Antibody Fv edits against a rhodanese-like domain

An arginine projects from a helix of the target, a rhodanese-like domain-containing protein from Pseudomonadota, placing a positive charge near a tryptophan and a phenylalanine. All structures and outcomes described here are computed, and none comes from an experiment.

Target sequence: MGKALLDRARQRAQLFDVNFAGLVYPSEAWSLFRSGLAALIDVRTSEERKYVGRVPDTQHVPWRAGSNMAINPKFLQQIKGIAPKEAVVLLLSRSGGRSTEATEALAKAGYENAFSVLEGFEGELDNHQQRGTYNGWRYSKLPWIQD

Starting Fv: VH: EVQLVESGGGLVQPGGSLRLSCAASGFTLSSYVMNWVRQAPGKGLEWVGEIKKNVNIVTTHYAESVKGRFTISRDDSKNSLYLQMNSLKTEDTAVYYCARLFVLGLDDDDELLGFDPWGQGTTVTVSS VL: DIVMTQTPLSLSVTPGQPASISCKSSQSLALFDDHDDLNWVLQKPGQSPQRLIYEVSKRASGVPDRFSGSGSGTDFTLKISRVEAEDVGVYYCMQLFYLPTFGQGTKLEIK

This is the structural model for those sequences.
């Protein structure tokens, strides 16, 4: 069990002033996921997974979908089909925004071990409106695949 | 004491099939990522594949050299891991080890991953 | 696939002398807080492989302190300060960053 890692992630809940268990960096999320200690759930759109790329073996439950990017009304139902409330669950989005929203929704539904993945798959925007230049899953050279 | 014991090796002709078993004691096999590793005569170690459970999903991965021919499974009631080998080739001749991916207990500040324990191995010979 | 390259592939050492084995990965193994998923495994003659070093430098239980590991990123080293007869065997580096891969092995023999 990655207790020291998860304890650091929980301490971040206060630092980032969030209402859920905590936040993990991409390399921490990968370590927990590849070792079998946590579920890693991609909350991006199907199009993002197909055309931008994805982490191998992740499960997929979009937080927002469609051309208008509306909240997925079945999100909680779909998560309950994947993981019980006791499970350690890590949510991955493009840059951390959608995953933070989705993690808060899980926490309100009783998921006490739900974590948002900081930086996301593509990373945050830099000073030139570009992603992937200083943080993110791909910037960190963690495993990912593309169609 | 934690222990892994492989069995089921033997002589088989090219194109044949064989099923290896790995019995675990001293720990719950389904709580860990389990691996098969092989070693051809006089050669180095080669990872064959893994089986893991992330919450409610069991996934397997295989080395490219065995993908489509080998299948890893487990039986939780027998605390055992299996390797089904089909369409065997002479290149599959090796000693086959099972190994547990161990995550050290975390009284330390560190997370340590490694294969521990390893079994004693079972020999598969694919020969005409 | 992450390729692990060991040098030398064979070592012959006089007892009491040091030994050093290099392992290079085709990509960085670094994760968080300078953690690198690089292990060393020993296979003594006629035995199954056994744990030696975790996370570059952390000795497994029962491993003598004459063994030390170092390195980061793509370059790693295993050192034995004073080789003893019981150290004979084949040493493998192994990455656990993604799907596991091993180096070719370094056979250590006594002169």
């Amino acid at each position: 069990m990655g207790k020291a890692l998860l304890d650091r992630a929980r301490q971040r809940a206060q630092l980032f002033d969030v209402n859920f268990a905590g936040l993990v960096y991409p390399s921490e999320a990968w370590s927990l996921f590849r070792s079998g200690l946590a579920a890693l759930i991609d909350v991006r759109t199907s199009e993002e997974r197909k055309y931008v790329g994805r982490v191998p073996d992740t499960q997929h439950v979009p937080w927002r979908a469609g051309s208008n990017m509306a909240i997925n009304p079945k999100f909680l139902q779909q998560i309950k089909g994947i993981a019980p409330k006791e499970a350690v669950v890590l949510l991955l989005s493009r840059s951390g925004g959608r995953s933070t929203e989705a993690t808060e929704a899980l926490a309100k539904a009783g998921y006490e071990n739900a974590f948002s993945v900081l930086e996301g798959f593509e990373g945050e925007l830099d000073n030139h409106q570009q992603r992937g230049t200083y943080n993110g899953w791909r910037y960190s050279k963690l495993p990912w695949i593309q169609d | 004491e934690v222990q892994l014991v492989e069995s089921g090796g033997g002589l088989v002709q090219p194109g044949g099939s064989l099923r290896l078993s790995c019995a675990a004691s001293g720990f719950t096999l389904s709580s860990y990522v389990m691996n098969w590793v092989r070693q051809a005569p006089g050669k180095g170690l080669e990872w064959v594949g893994e089986i893991k459970k992330n919450v409610n999903i069991v996934t397997t991965h295989y080395a490219e050299s065995v993908k489509g021919r080998f299948t890893i499974s487990r039986d939780d009631s027998k605390n055992s891991l299996y390797l089904q080998m089909n369409s065997l080739k002479t290149e599959d001749t090796a000693v086959y080890y099972c190994a547990r991916l161990f995550v050290l207990g975390l009284d330390d500040d560190d997370e340590l991953l490694g294969f521990d324990p390893w079994g004693q191995g079972t020999t598969v010979t694919v020969s005409s | 696939d992450i390729v692990m390259t060991q040098t030398p592939l064979s070592l012959s050492v006089t007892p009491g002398q040091p030994a050093s084995i290099s392992c290079k990965s085709s990509q960085s193994l670094a994760l968080f807080d300078d953690h690198d998923d690089l292990n060393w495994v020993l296979q003594k003659p006629g035995q199954s492989p056994q744990r030696l070093i975790y996370e570059v430098s952390k000795r497994a239980s029962g491993v003598p302190d004459r063994f030390s590991g170092s390195g980061s990123g793509t370059d790693f080293t295993l050192k034995i300060s004073r080789v003893e007869a019981e150290d004979v065997g084949v040493y493998y580096c192994m990455q656990l960053f993604y799907l596991p891969t091993f180096g070719q092995g370094t056979k250590l023999e006594i002169k």

Numbering is sequential along each chain rather than by an antibody scheme. Binder residues are marked heavy or light, and unmarked residues belong to the target. Each trial is compared with the reference, the best design so far.

Trial 1, heavy N54G + heavy E111D + light F32I, ranks far worse. In the reference, heavy N54 (CDR-H2) hydrogen-bonds to the backbone of F33 and A38, light F32 (CDR-L1) rests against L5, S27 and E28, and heavy E111 (CDR-H3) only grazes the target. The variant has no reliable placement. Losing the amide or the ring could be responsible, but the edits are not separated.

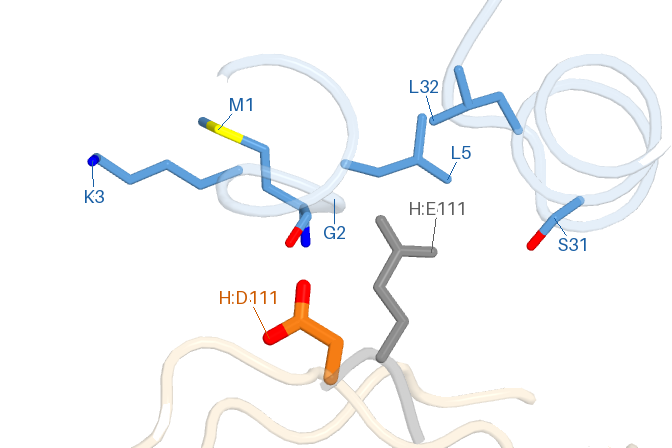
Heavy E111D near G2, K3 and L5, overlaid on the reference pose, with the old side chain gray, the new one orange and target residues blue. In every panel, a dashed line is a polar contact in that particular model; the text goes by what most predictions agree on, which may be fewer bonds.

In trial 2, heavy V55I + light D33Y + light F97T comes out far behind in the prediction. Heavy V55 (CDR-H2) normally sits among A39, A83, P84 and A87, and light F97 (CDR-L3) covers L142 and P143, while light D33 (CDR-L1) has no stable partner. No dependable pose emerges, perhaps because isoleucine crowds the first patch or threonine leaves the second uncovered.

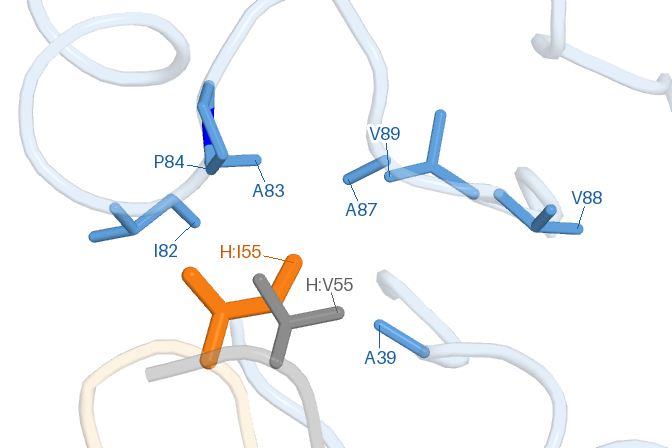
Heavy V55I beside A39, A83, P84 and A87.

With heavy N54T + heavy L106I + light F32I, trial 3, predicted affinity falls steeply. The complex cannot be modelled with confidence. Heavy L106 (CDR-H3) merely brushes G2 and K3 beforehand, so suspicion again rests on the lost asparagine hydrogen bonds or phenylalanine packing, though neither is isolated.

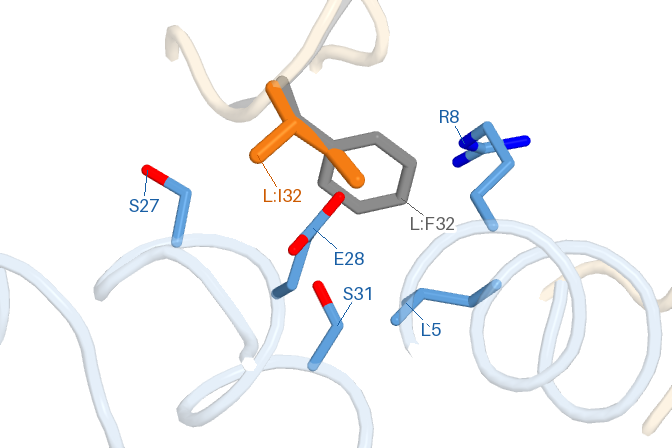
Light F32I beside L5, S27 and E28.

Trial 4 makes heavy D109Y + heavy L113V + light L31D and ranks much worse. In the reference CDR-H3, heavy L113 leans on R34 and heavy D109 has no regular contact, while light L31 (CDR-L1) skims S27, W30, R34 and L142. A carboxylate near those nonpolar side chains may be costly, but the new pose is too uncertain to tell.

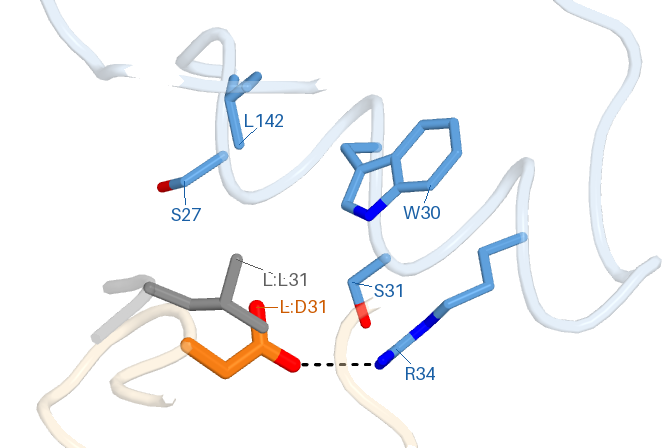
Light L31D among S27, W30, R34 and L142.

Heavy K52Y + heavy D109M + light Y98F puts trial 5 far behind in the prediction. Before the edits, heavy K52 (CDR-H2) lightly touches F33 and R34, and light Y98 (CDR-L3) lies against W30 and P143. Added bulk at the former or the missing hydroxyl at the latter may matter, although no trustworthy pose is available to check.

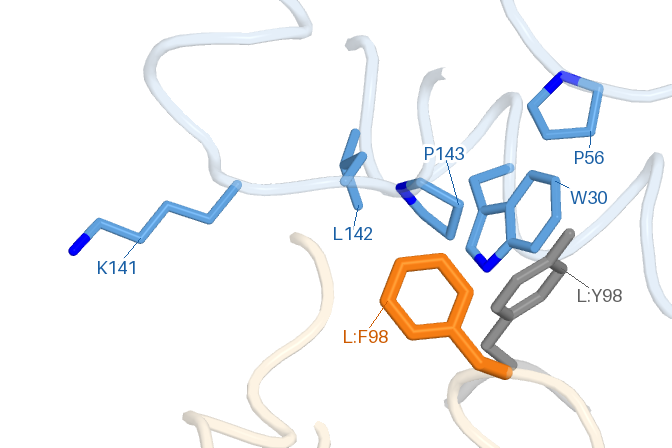
Light Y98F overlaid on the reference pose, near W30, P56 and P143.

Trial 6, heavy L112F + light L96E, ranks better and becomes the reference. Heavy position 112 (CDR-H3) has no persistent contact with either side chain, and light position 96 (CDR-L3) loses its backbone hydrogen bond to R34. The salt bridge to R34 passes from light D37 to heavy E50 (CDR-H2), with the like-charged heavy K52 now close by. Heavy V103 gains packing on S35, while heavy N56 loses it on I82 and heavy L113 on R34. The benefit may lie in this rearrangement rather than in direct contacts of the new side chains.

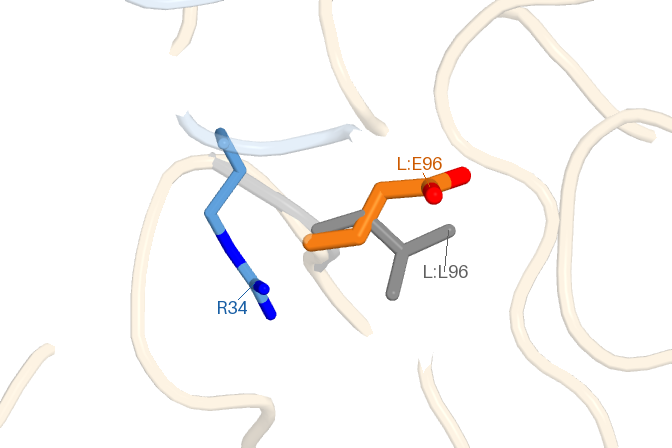
Light L96E beside R34.

In trial 7, heavy V33W + heavy K52D, predicted affinity falls sharply. Replacing the lysine near R34 with aspartate should in principle relieve repulsion, yet the variant finds no convincing pose. Heavy V33 (CDR-H1) just reaches R34 and S35, so tryptophan may crowd them, or the new acid may disturb the heavy E50 salt bridge.

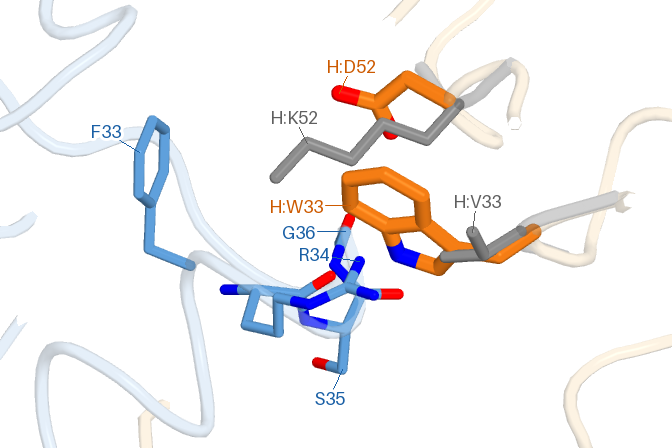
Heavy V33W + heavy K52D overlaid on the reference pose, near F33, R34 and S35.

Trial 8, heavy L104F + heavy D108I + heavy L113I, ranks about level and is not kept. All three lie in CDR-H3. Heavy L104 nestles against M1, S31, L32, S35 and L37, and phenylalanine covers much the same patch, exchanging M1 for G2 and L5. The other two positions lose only glancing contacts. Either large hydrophobic side chain appears to suit the patch.

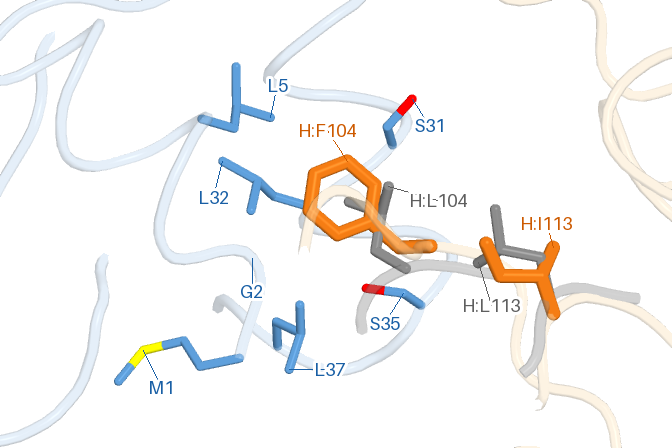
Heavy L104F + heavy L113I with M1, L5, L32, S35 and L37.

Heavy L104K + heavy D108L, trial 9, comes out behind in the prediction. Lysine holds none of the leucine's contacts, and neighbouring heavy G105 loses its main-chain hydrogen bond with G2, while heavy position 108 stays peripheral. A likely reason is the cost of burying a charge against L32 and L37.

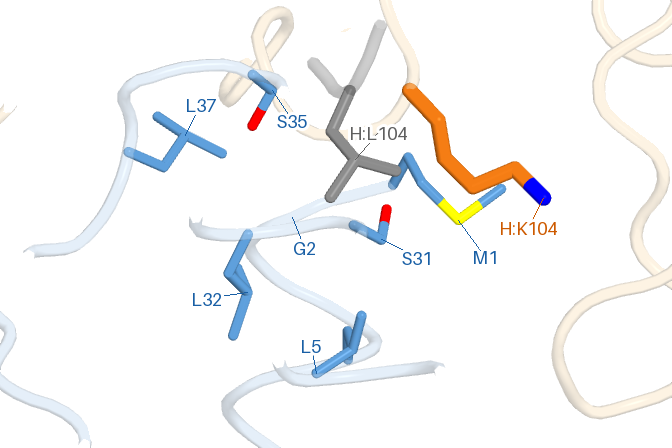
Heavy L104K near M1, S31, L32, S35 and L37.

For trial 10, heavy F102L + heavy L113G + light D36N, predicted affinity rises, and all three edits are carried forward. The new residues, in CDR-H3 and CDR-L1, make no sustained contact, and of the old ones only heavy L113 grazes M1. Elsewhere, heavy L104 gains a backbone hydrogen bond to S35, and light H35 loses its packing on M1. Smaller side chains may let CDR-H3 settle differently.

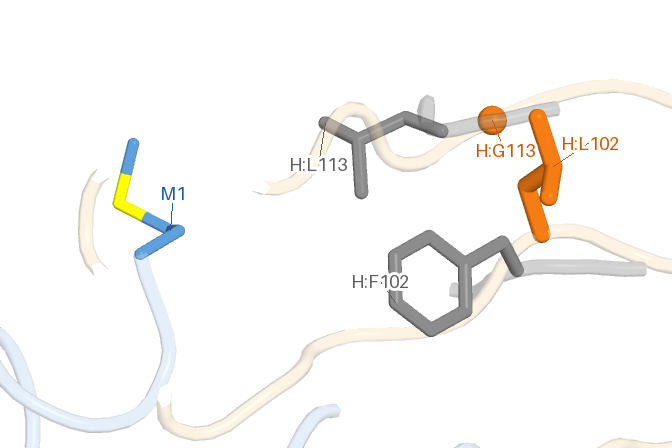
Heavy F102L + heavy L113G with M1.

Trial 11, light H35A + light Y98E + light P100Q, ranks worse. Light Y98 now spans W30, P56 and P143 and makes a backbone hydrogen bond to R34, whereas glutamate retains only P143. The other edits remove faint contacts of CDR-L1 with M1 and CDR-L3 with R34. The arginine's salt bridge reverts from heavy E50 to light D37, and new backbone bonds to it from light E96 and light F97 apparently do not compensate.

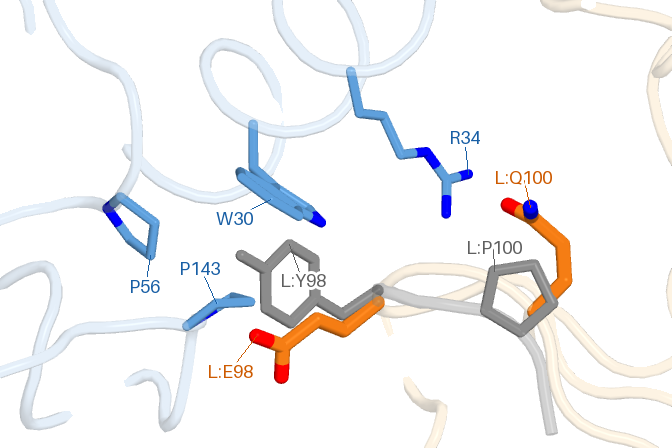
Light Y98E + light P100Q near W30, R34, P56 and P143.

In trial 12, heavy V58I + heavy V103G + heavy F115L comes out ahead in the prediction and gives the new reference. Heavy positions 58 (CDR-H2) and 115 (CDR-H3) lack stable contacts before and after, and glycine gives up most of the valine's contact with S35. However, heavy L104 adds packing on G2 and L37, and heavy L106 forms a main-chain hydrogen bond with K3. Glycine's flexibility may help the loop follow the target's N-terminus, though no variant tests it alone.

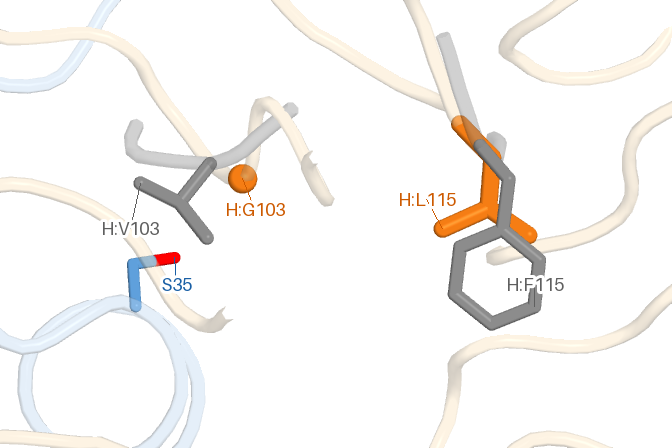
Heavy V103G + heavy F115L with S35.

Trial 13 introduces heavy G105K + light F32M + light Y98I, and predicted affinity falls a long way. Heavy position 105 (CDR-H3) keeps its bond with G2, but the adjacent bond with K3 disappears. Where light F32 contacts M1, L5, S27, E28 and S31, methionine reaches only E28, and isoleucine at light position 98 loses W30 and P56. Aliphatic side chains seem unable to cover what the rings do.

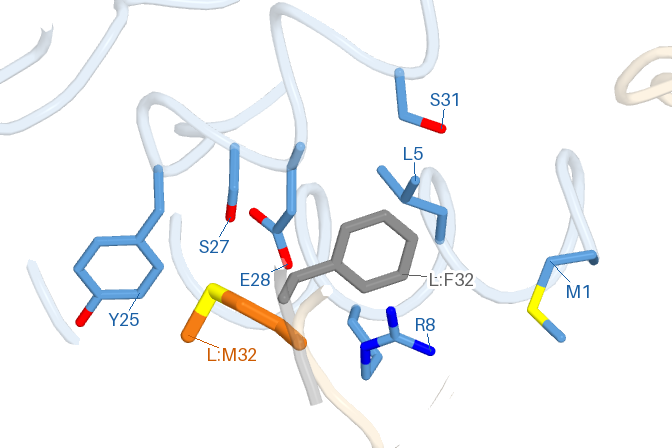
Light F32M among M1, L5, S27, E28 and S31.

Heavy K52E + light Y98K, trial 14, ranks far worse. The edits reverse the charge beside R34 and remove the ring lying on W30, P56 and P143, leaving no well-defined pose. Either could contribute, as every variant altering either position ranks worse, always alongside other edits.

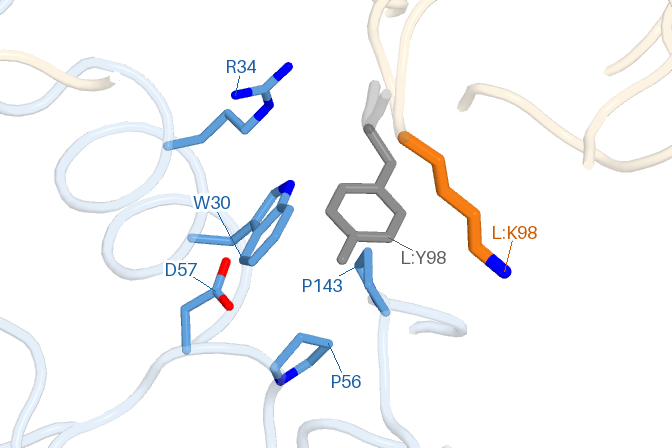
Light Y98K overlaid on the reference pose, near W30, P56, D57 and P143.

The best design is that of trial 12, which ranks far better than the start. It carries heavy V58I + heavy F102L + heavy V103G + heavy L112F + heavy L113G + heavy F115L + light D36N + light L96E.

Final Fv: VH: EVQLVESGGGLVQPGGSLRLSCAASGFTLSSYVMNWVRQAPGKGLEWVGEIKKNVNIITTHYAESVKGRFTISRDDSKNSLYLQMNSLKTEDTAVYYCARLLGLGLDDDDEFGGLDPWGQGTTVTVSS VL: DIVMTQTPLSLSVTPGQPASISCKSSQSLALFDDHNDLNWVLQKPGQSPQRLIYEVSKRASGVPDRFSGSGSGTDFTLKISRVEAEDVGVYYCMQEFYLPTFGQGTKLEIK

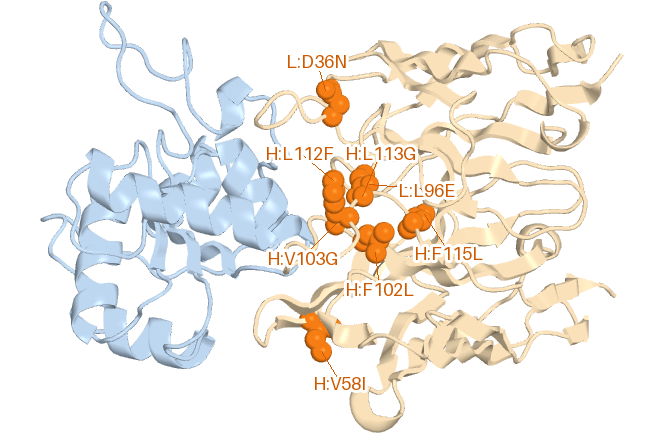
The final complex, with the target pale blue, the binder pale orange and side chains that differ from the start as orange spheres.

The predictions favor a large hydrophobic residue at heavy position 104, against L32 and L37, in a CDR-H3 whose backbone pairs with M1, G2 and K3. They favor keeping the rings of light F32, light F97 and light Y98 on the L5, L142 and W30 surfaces, the amide of heavy N54 at the target backbone, compact heavy V55 among the alanines, and acidic heavy E50 opposite R34. The gains accompany edits around these anchors, including smaller CDR-H3 side chains. Although no edit is tested alone, the predictions argue against removing those rings or that amide, placing a charge at heavy position 104 or light position 98, or assuming that an acid at heavy position 52 helps simply because R34 is near.